Engineer: The target is a bacterial BrnT family toxin.

Target sequence: MENGNTTQRLFEWDYEKEQRNMKIHKISFETARLVFNDNNRIELFDINHSGAEDRIITIGKVDKVLFVVYTERGEKTRIISARAATKAERRLYGNSYIGFTW

Starting minibinder: QSHLSNEERFRLKYKVFKAASIELKKLFLKLKKKEGPDVKKTKAYKKFTKKNSKKYHKKYGFTAKYFLVMNKKVTN

Computed backbone of the complex, before any changes:
């Protein structure tokens, strides 16, 4: 069987960061990657905290609304952290439009 | 015929958002240099926000709420 789905998003992460994230936030990065299936998610460029690599914030719903930080590394999405969204962030998600008229 | 996947649409929208954010930050820093550290309390800032919300709706197709989210991030 050939895995030829080139439009499928590929993920990577640092094992030690995932272990710390699990202990603190109780969210695995396997769960966090599902946020990218939410077509209503909000994606924000963190212009003030991006350095050589863009840090991108996505707010989207899996079982609950998550706040996921990631970078793009070549063809892979590198997950940096994941947590449950705060009340204010859920309000932003719930009151947000898709963001574009097109 | 080709069509964009949902992921391709998100990547395109992200590129637009990033470009708009960079442009808006440059405009904001120029305004802040002119108005000083209390720029957000000025009438000039209110005009800046209103003008750019309309501009980015026309130029990029941003909804008003989406512009407000971006503007908060850029000017924080």
């Amino acid at each position: 069987m050939e895995n030829g789905n080139t439009t499928q998003r590929l993920f990577e992460w640092d094992y030690e960061k995932e272990q710390r994230n699990m202990k603190i936030h109780k969210i695995s990065f396997e769960t966090a990657r599902l946020v990218f299936n939410d077509n209503n998610r909000i994606e924000l460029f963190d212009i003030n905290h991006s350095g050589a690599e863009d840090r991108i914030i996505t707010i989207g719903k899996v079982d609950k609304v998550l706040f996921v930080v990631y970078t793009e590394r070549g063809e892979k999405t590198r997950i940096i952290s994941a947590r449950a969204a705060t009340k204010a962030e859920r309000r932003l998600y719930g009151n947000s439009y898709i963001g574009f008229t097109w | 015929q080709s069509h964009l996947s949902n992921e391709e649409r998100f990547r395109l929208k992200y590129k637009v958002f990033k470009a708009a954010s960079i442009e808006l930050k440059k405009l904001f820093l120029k305004l802040k240099k002119k108005e000083g550290p209390d720029v957000k309390k000025t009438k000039a800032y209110k005009k800046f926000t209103k003008k750019n919300s309309k501009k980015y709706h026309k130029k990029y197709g941003f909804t008003a709420k989406y512009f407000l989210v971006m503007n908060k991030k850029v000017t924080n």

Analyst: The structures are modeled, so every binding effect is a prediction, not a measurement.

Engineer: The first round is Y60I/G61F. What do those binder residues touch, and how does the pair fare?

Analyst: Tyr60 in helix 2 hydrogen-bonds through its backbone to target Trp102, while Gly61 in the following loop grazes target Gly99, Phe100 and Thr101. The variant ranks far worse, with no reliable binding pose. The pair may distort this turn, but neither change can be blamed alone. The starting design remains the baseline.

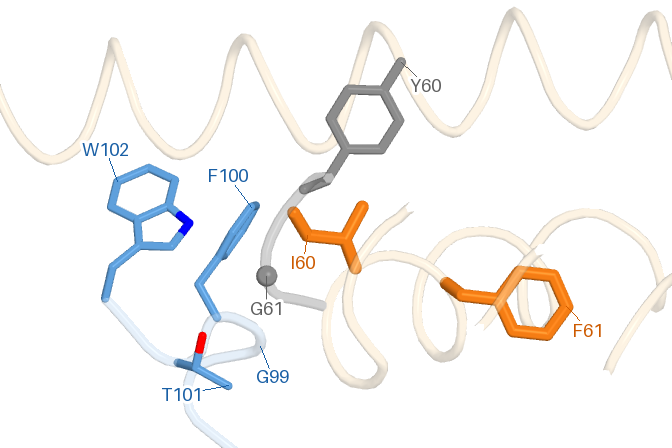
Y60I/G61F laid onto the baseline pose near target Gly99 to Trp102, with old side chains gray, new ones orange and target residues blue. Dashes in these pictures mark polar contacts in a single prediction; the discussion ignores those that don't recur across predictions.

Engineer: What about K13R, in helix 1?

Analyst: Lys13 rests against target Phe100 and Trp102. Arginine ranks better and enters the baseline. It keeps both contacts, reaches target Ile98 and hydrogen-bonds to the backbone of Trp102. Its flat guanidinium group probably suits these aromatic neighbors while offering more hydrogen-bond donors. Binder Glu7 also gains a salt bridge with target Arg41.

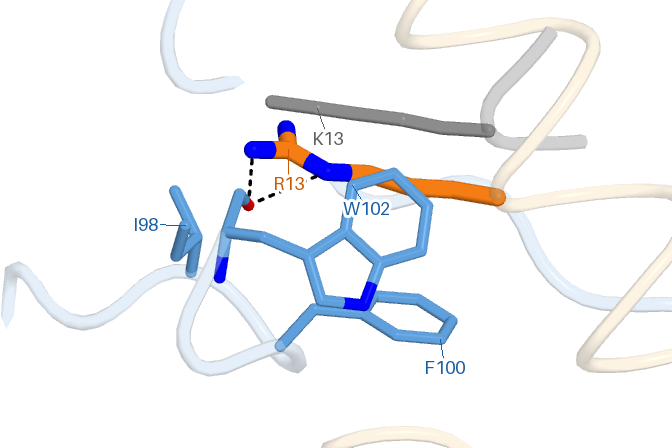
K13R beside target Ile98, Phe100 and Trp102.

Engineer: How does K18R/Y66Q do?

Analyst: Lys18 touches target Phe45 and forms a salt bridge with Asp54. Tyr66, in helix 3, lies against target Ile42, Leu44, Gly99 and Phe100 and hydrogen-bonds to the Glu43 backbone. This pair ranks far worse and is dropped. No dependable pose emerges. Losing a ring that spans two target segments is a plausible cause, though K18R may contribute.

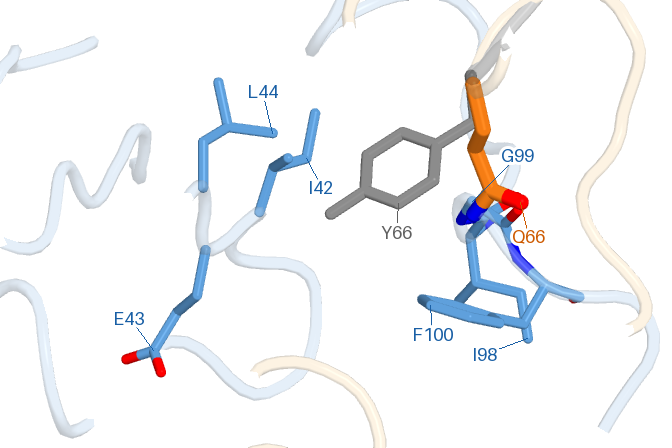
Y66Q laid onto the baseline pose near target Ile42 to Leu44 and Ile98 to Phe100.

Engineer: And K73I, further along helix 3?

Analyst: The backbone of Lys73 hydrogen-bonds to target Asn48. The change ranks better and is kept. Isoleucine preserves that bond and adds contact with target Leu44, suggesting that a branched, nonpolar side chain suits this hydrophobic stretch of strand.

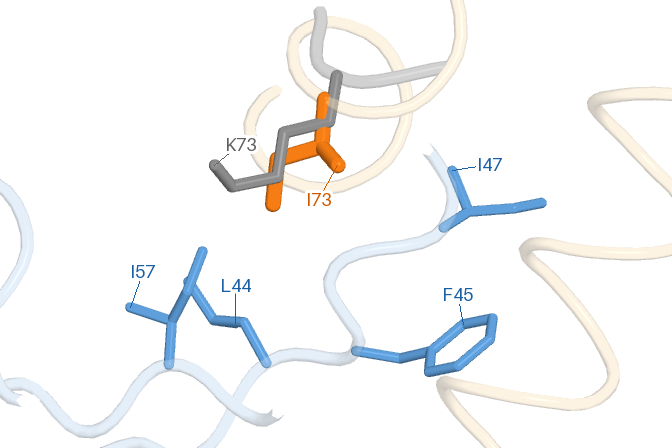
K73I with target Leu44, Phe45, Ile47 and Ile57.

Engineer: What happens with F10Y/R13E?

Analyst: Phe10 sits against target Asn39 and Arg41, and Arg13 engages target Phe100 and Trp102. The result ranks worse, so the baseline stands. Tyr10 adds hydrogen bonds to target Arg41 and the Asn39 backbone, but Glu13 touches only target Ile98. Binder Tyr60 and Gly61 also lose their backbone bonds to target Trp102 and Thr101. That loosened loop points toward R13E, although the round doesn't isolate it.

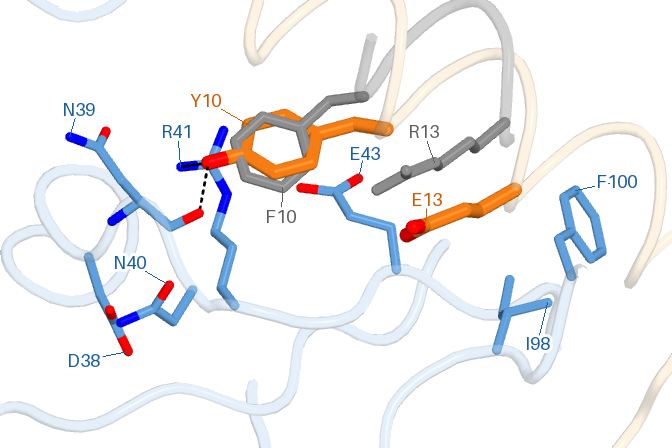
F10Y/R13E near target Asn39, Arg41, Glu43, Ile98 and Phe100.

Engineer: Where does F17A/I73T land?

Analyst: Phe17 contacts target Leu44 and Phe45, and Ile73 also leans on that leucine. Together the changes rank far worse and are discarded. Without a trustworthy pose, the new contacts are unknown. Shrinking two hydrophobic side chains around target Leu44 may leave it poorly covered.

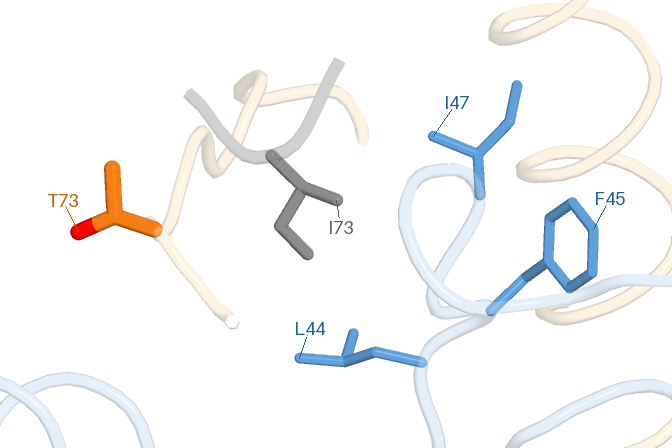
I73T laid onto the baseline pose beside target Leu44, Phe45 and Ile47.

Engineer: How about F62M, in the binder's loop?

Analyst: Phe62 presses against target Phe100. Methionine ranks better and carries forward. It touches the same ring, while binder Arg9 gains contact with target Trp102. A flexible side chain may settle more easily here, but the contacts offer no clear explanation.

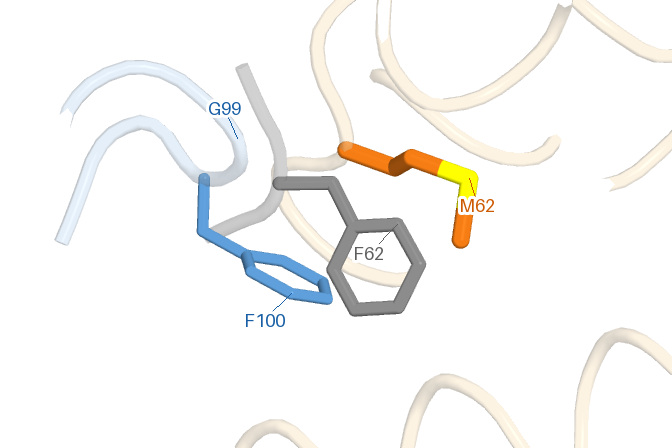
F62M next to target Gly99 and Phe100.

Engineer: What comes of F10R/Y14L?

Analyst: Phe10 now touches target Arg41 and Glu43. Tyr14 meets target Glu43, Leu44, Phe45 and Ile56 and hydrogen-bonds to Asp54. The pair ranks better, becoming the baseline. Arg10 keeps its neighbors and bonds to the backbones of target Asn39 and Arg41, despite the latter's like charge. Leu14 retains the packing without the hydrogen bond. The new bonds may outweigh those costs, but the credit can't be divided.

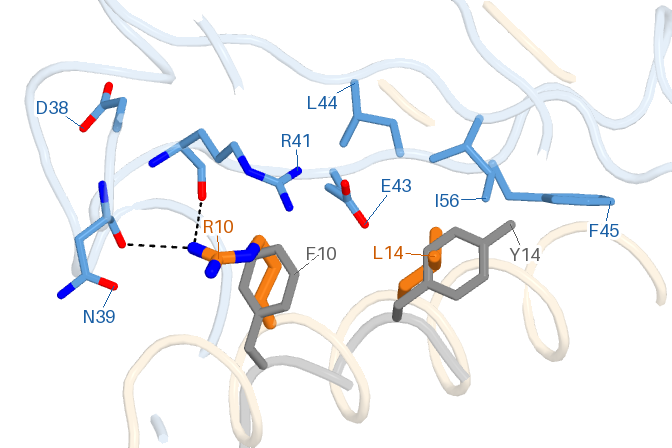
F10R/Y14L among target Asn39, Arg41, Glu43, Leu44, Phe45 and Ile56.

Engineer: And F17A/K65D?

Analyst: Phe17 still lies on target Leu44 and Phe45, and Lys65 touches target Ile98. This variant ranks better, and both changes stay. Asp65 forms a salt bridge with target Arg91 and contacts Leu92. Ala17 only brushes target Phe45, which binder Ser21 now meets. The charge pairing plausibly helps, though it isn't isolated. Evidently Phe17 is dispensable here, so the earlier F17A/I73T result may reflect Thr73, the combination or the different baseline.

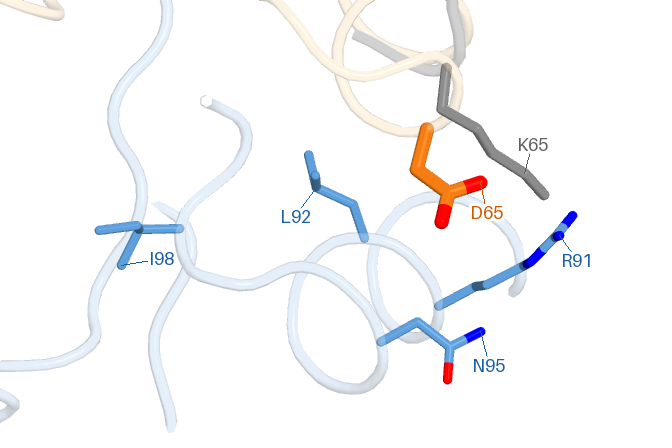
K65D with target Arg91, Leu92, Asn95 and Ile98.

Engineer: What does M62V do?

Analyst: Met62 contacts target Phe100. Valine ranks about the same, so methionine stays. Val62 reaches that ring too, suggesting that either nonaromatic, hydrophobic side chain can serve.

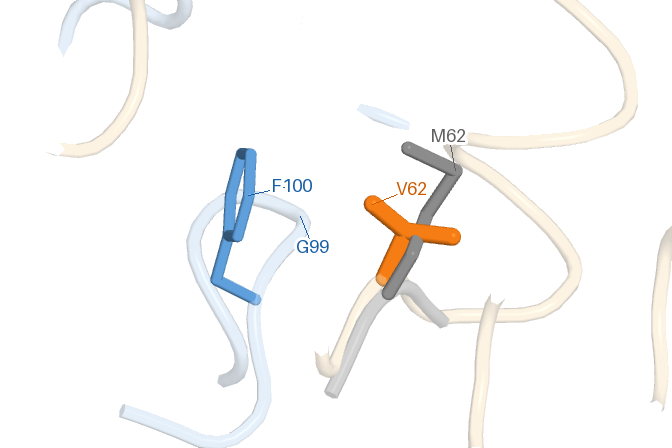
M62V beside target Gly99 and Phe100.

Engineer: How does V16A compare?

Analyst: Val16 also rests on target Phe100. The ranking hardly moves, and valine is retained. Alanine scarcely reaches the ring, while binder Leu14 gains contacts with target Glu43 and Phe45. Either the valine contact matters little or small adjustments offset its loss.

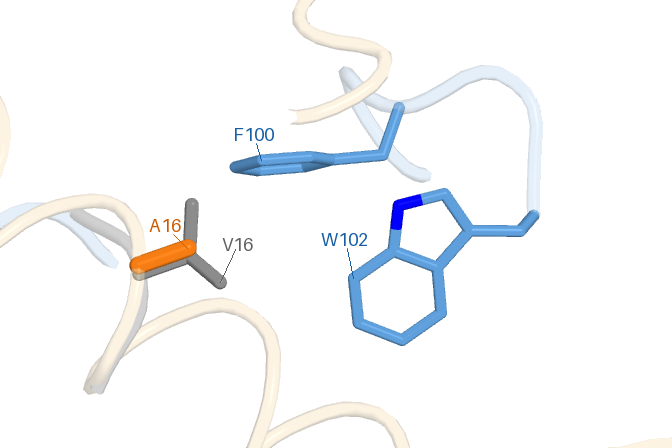
V16A near target Phe100 and Trp102.

Engineer: What about G61L?

Analyst: Gly61 makes two hydrogen bonds through its backbone to target Thr101. Leucine ranks roughly level and isn't adopted. It keeps the backbone-to-backbone bond, loses the other and touches target Trp102, perhaps an even trade. So this baseline doesn't require glycine, and the Y60I/G61F result needn't mean that any side chain here is too large.

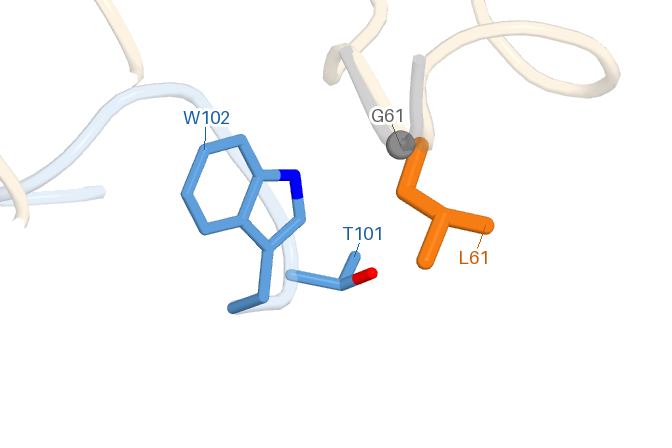
G61L with target Thr101 and Trp102.

Engineer: And E7H?

Analyst: Glu7 forms a salt bridge with target Arg41. The variant ranks about the same, leaving the baseline intact. Histidine finds no lasting partner on the target, so the bridge appears to contribute little.

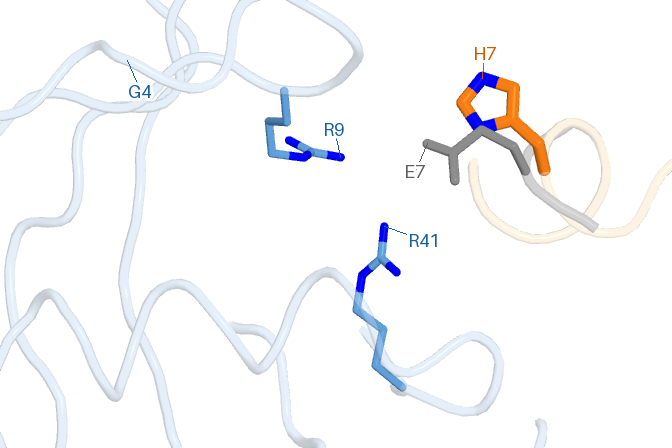
E7H near target Gly4, Arg9 and Arg41.

Engineer: How does V69M/V74K fare in helix 3?

Analyst: Val69 nestles among target Leu44, Ala88, Glu89 and Leu92. Val74 touches target Ile47, and its backbone bonds to Asn48. The pair ranks worse and is set aside. Met69 keeps only Leu44 and Leu92, Lys74 hardly meets the target, and binder Asp65 loses its bridge to target Arg91. Longer side chains may unseat the helix, though either change could be responsible.

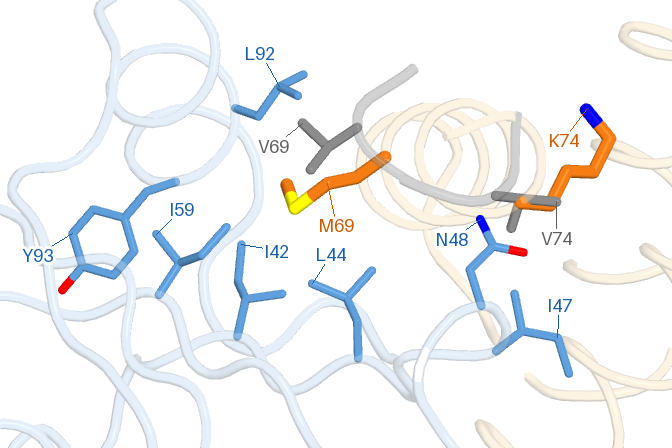
V69M/V74K among target Ile42, Leu44, Ile47, Asn48, Ile59, Leu92 and Tyr93.

Engineer: What happens with L29K/H57K?

Analyst: Leu29 has no stable target contact, and His57 only skims target Thr101. The ranking is essentially unchanged, and neither change is kept. Neither lysine engages the target steadily, probably because both sit outside the main interface.

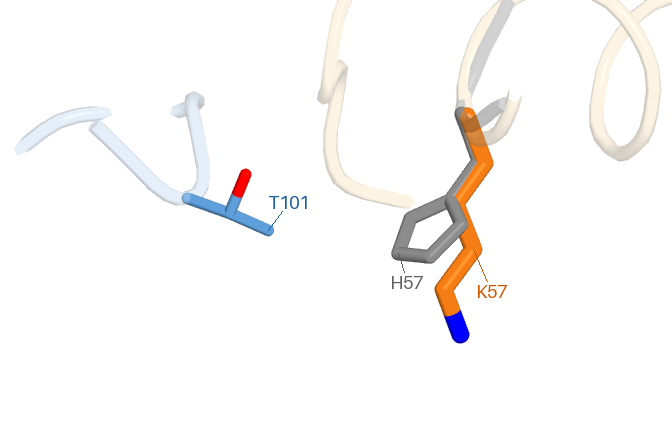
H57K near target Thr101.

Engineer: Where does E8V rank?

Analyst: Glu8 makes no persistent contact with the target. Valine comes out about even, so glutamate remains. The new side chain finds no steady partner either, which likely explains why removing the charge matters little.

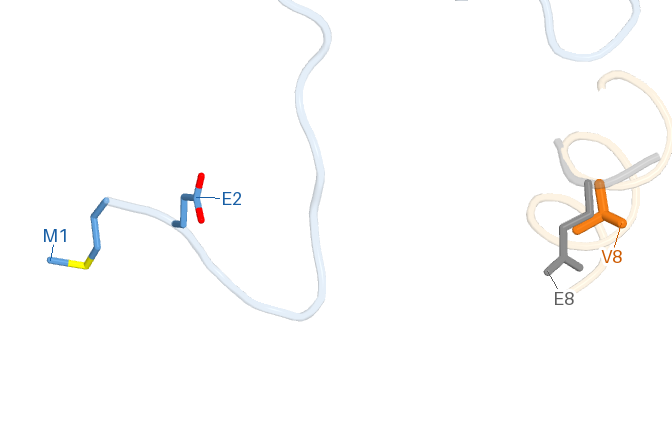
E8V with target Met1 and Glu2.

Engineer: And M70F?

Analyst: Met70 just grazes target Leu44. Phenylalanine ranks alongside the baseline and isn't carried forward. Its contact is similarly faint, so the added bulk apparently covers little more of the target.

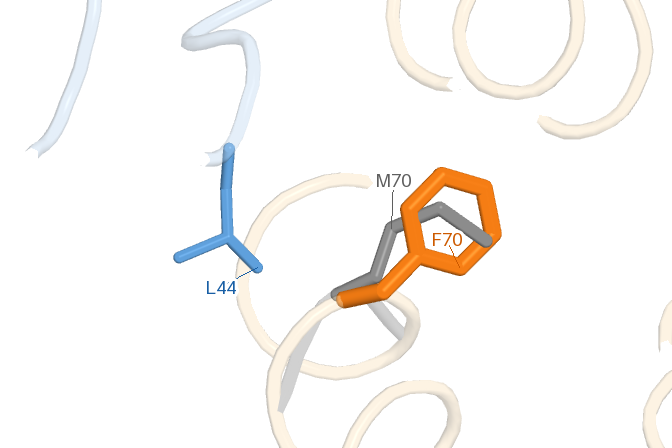
M70F beside target Leu44.

Engineer: Which design is best overall?

Analyst: The one carrying F10R/K13R/Y14L/F17A/F62M/K65D/K73I. It ranks far better than the start, and its interface is predicted with confidence.

Final sequence: QSHLSNEERRRLRLKVAKAASIELKKLFLKLKKKEGPDVKKTKAYKKFTKKNSKKYHKKYGMTADYFLVMNKIVTN

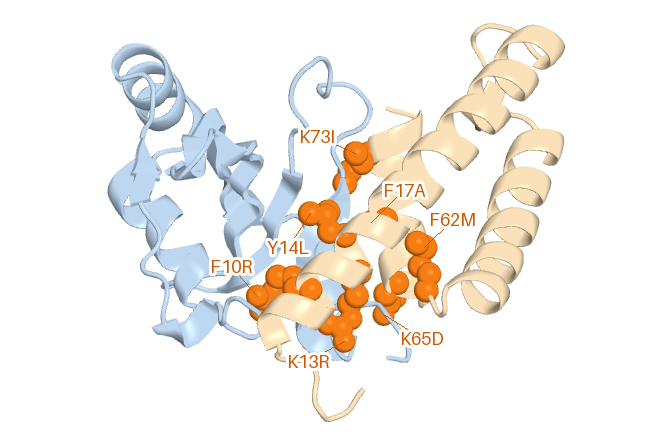
The whole final complex, with the target pale blue, the binder pale orange and side chains that differ from the start as orange spheres.

Engineer: So what does this target want from a binder?

Analyst: The predictions favor hydrophobic cover around target Leu44, supplied by binder Leu14, Tyr66, Val69 and Ile73, with Val74 against target Ile47. Along target Ile98 to Trp102, they favor arginine at binder position 13, methionine or valine at 62, and backbone hydrogen bonds from 60, 61 and 63. Arg13, Met62 and Ile73 have the clearest support, since each ranks better as a single change.

Paired changes also favor binder Arg10, which bonds to the target backbone at Asn39, and binder Asp65 opposite target Arg91. Binder positions 7, 8, 16, 29, 57 and 70 tolerate the replacements tried without gaining from them.

The predictions argue against an acidic residue at binder position 13, losing the ring at 66, lengthening 69 and 74 together, shrinking 17 and 73 together, or combining Ile60 with Phe61. Each of those cautions comes from a paired change, so the individual effects remain uncertain.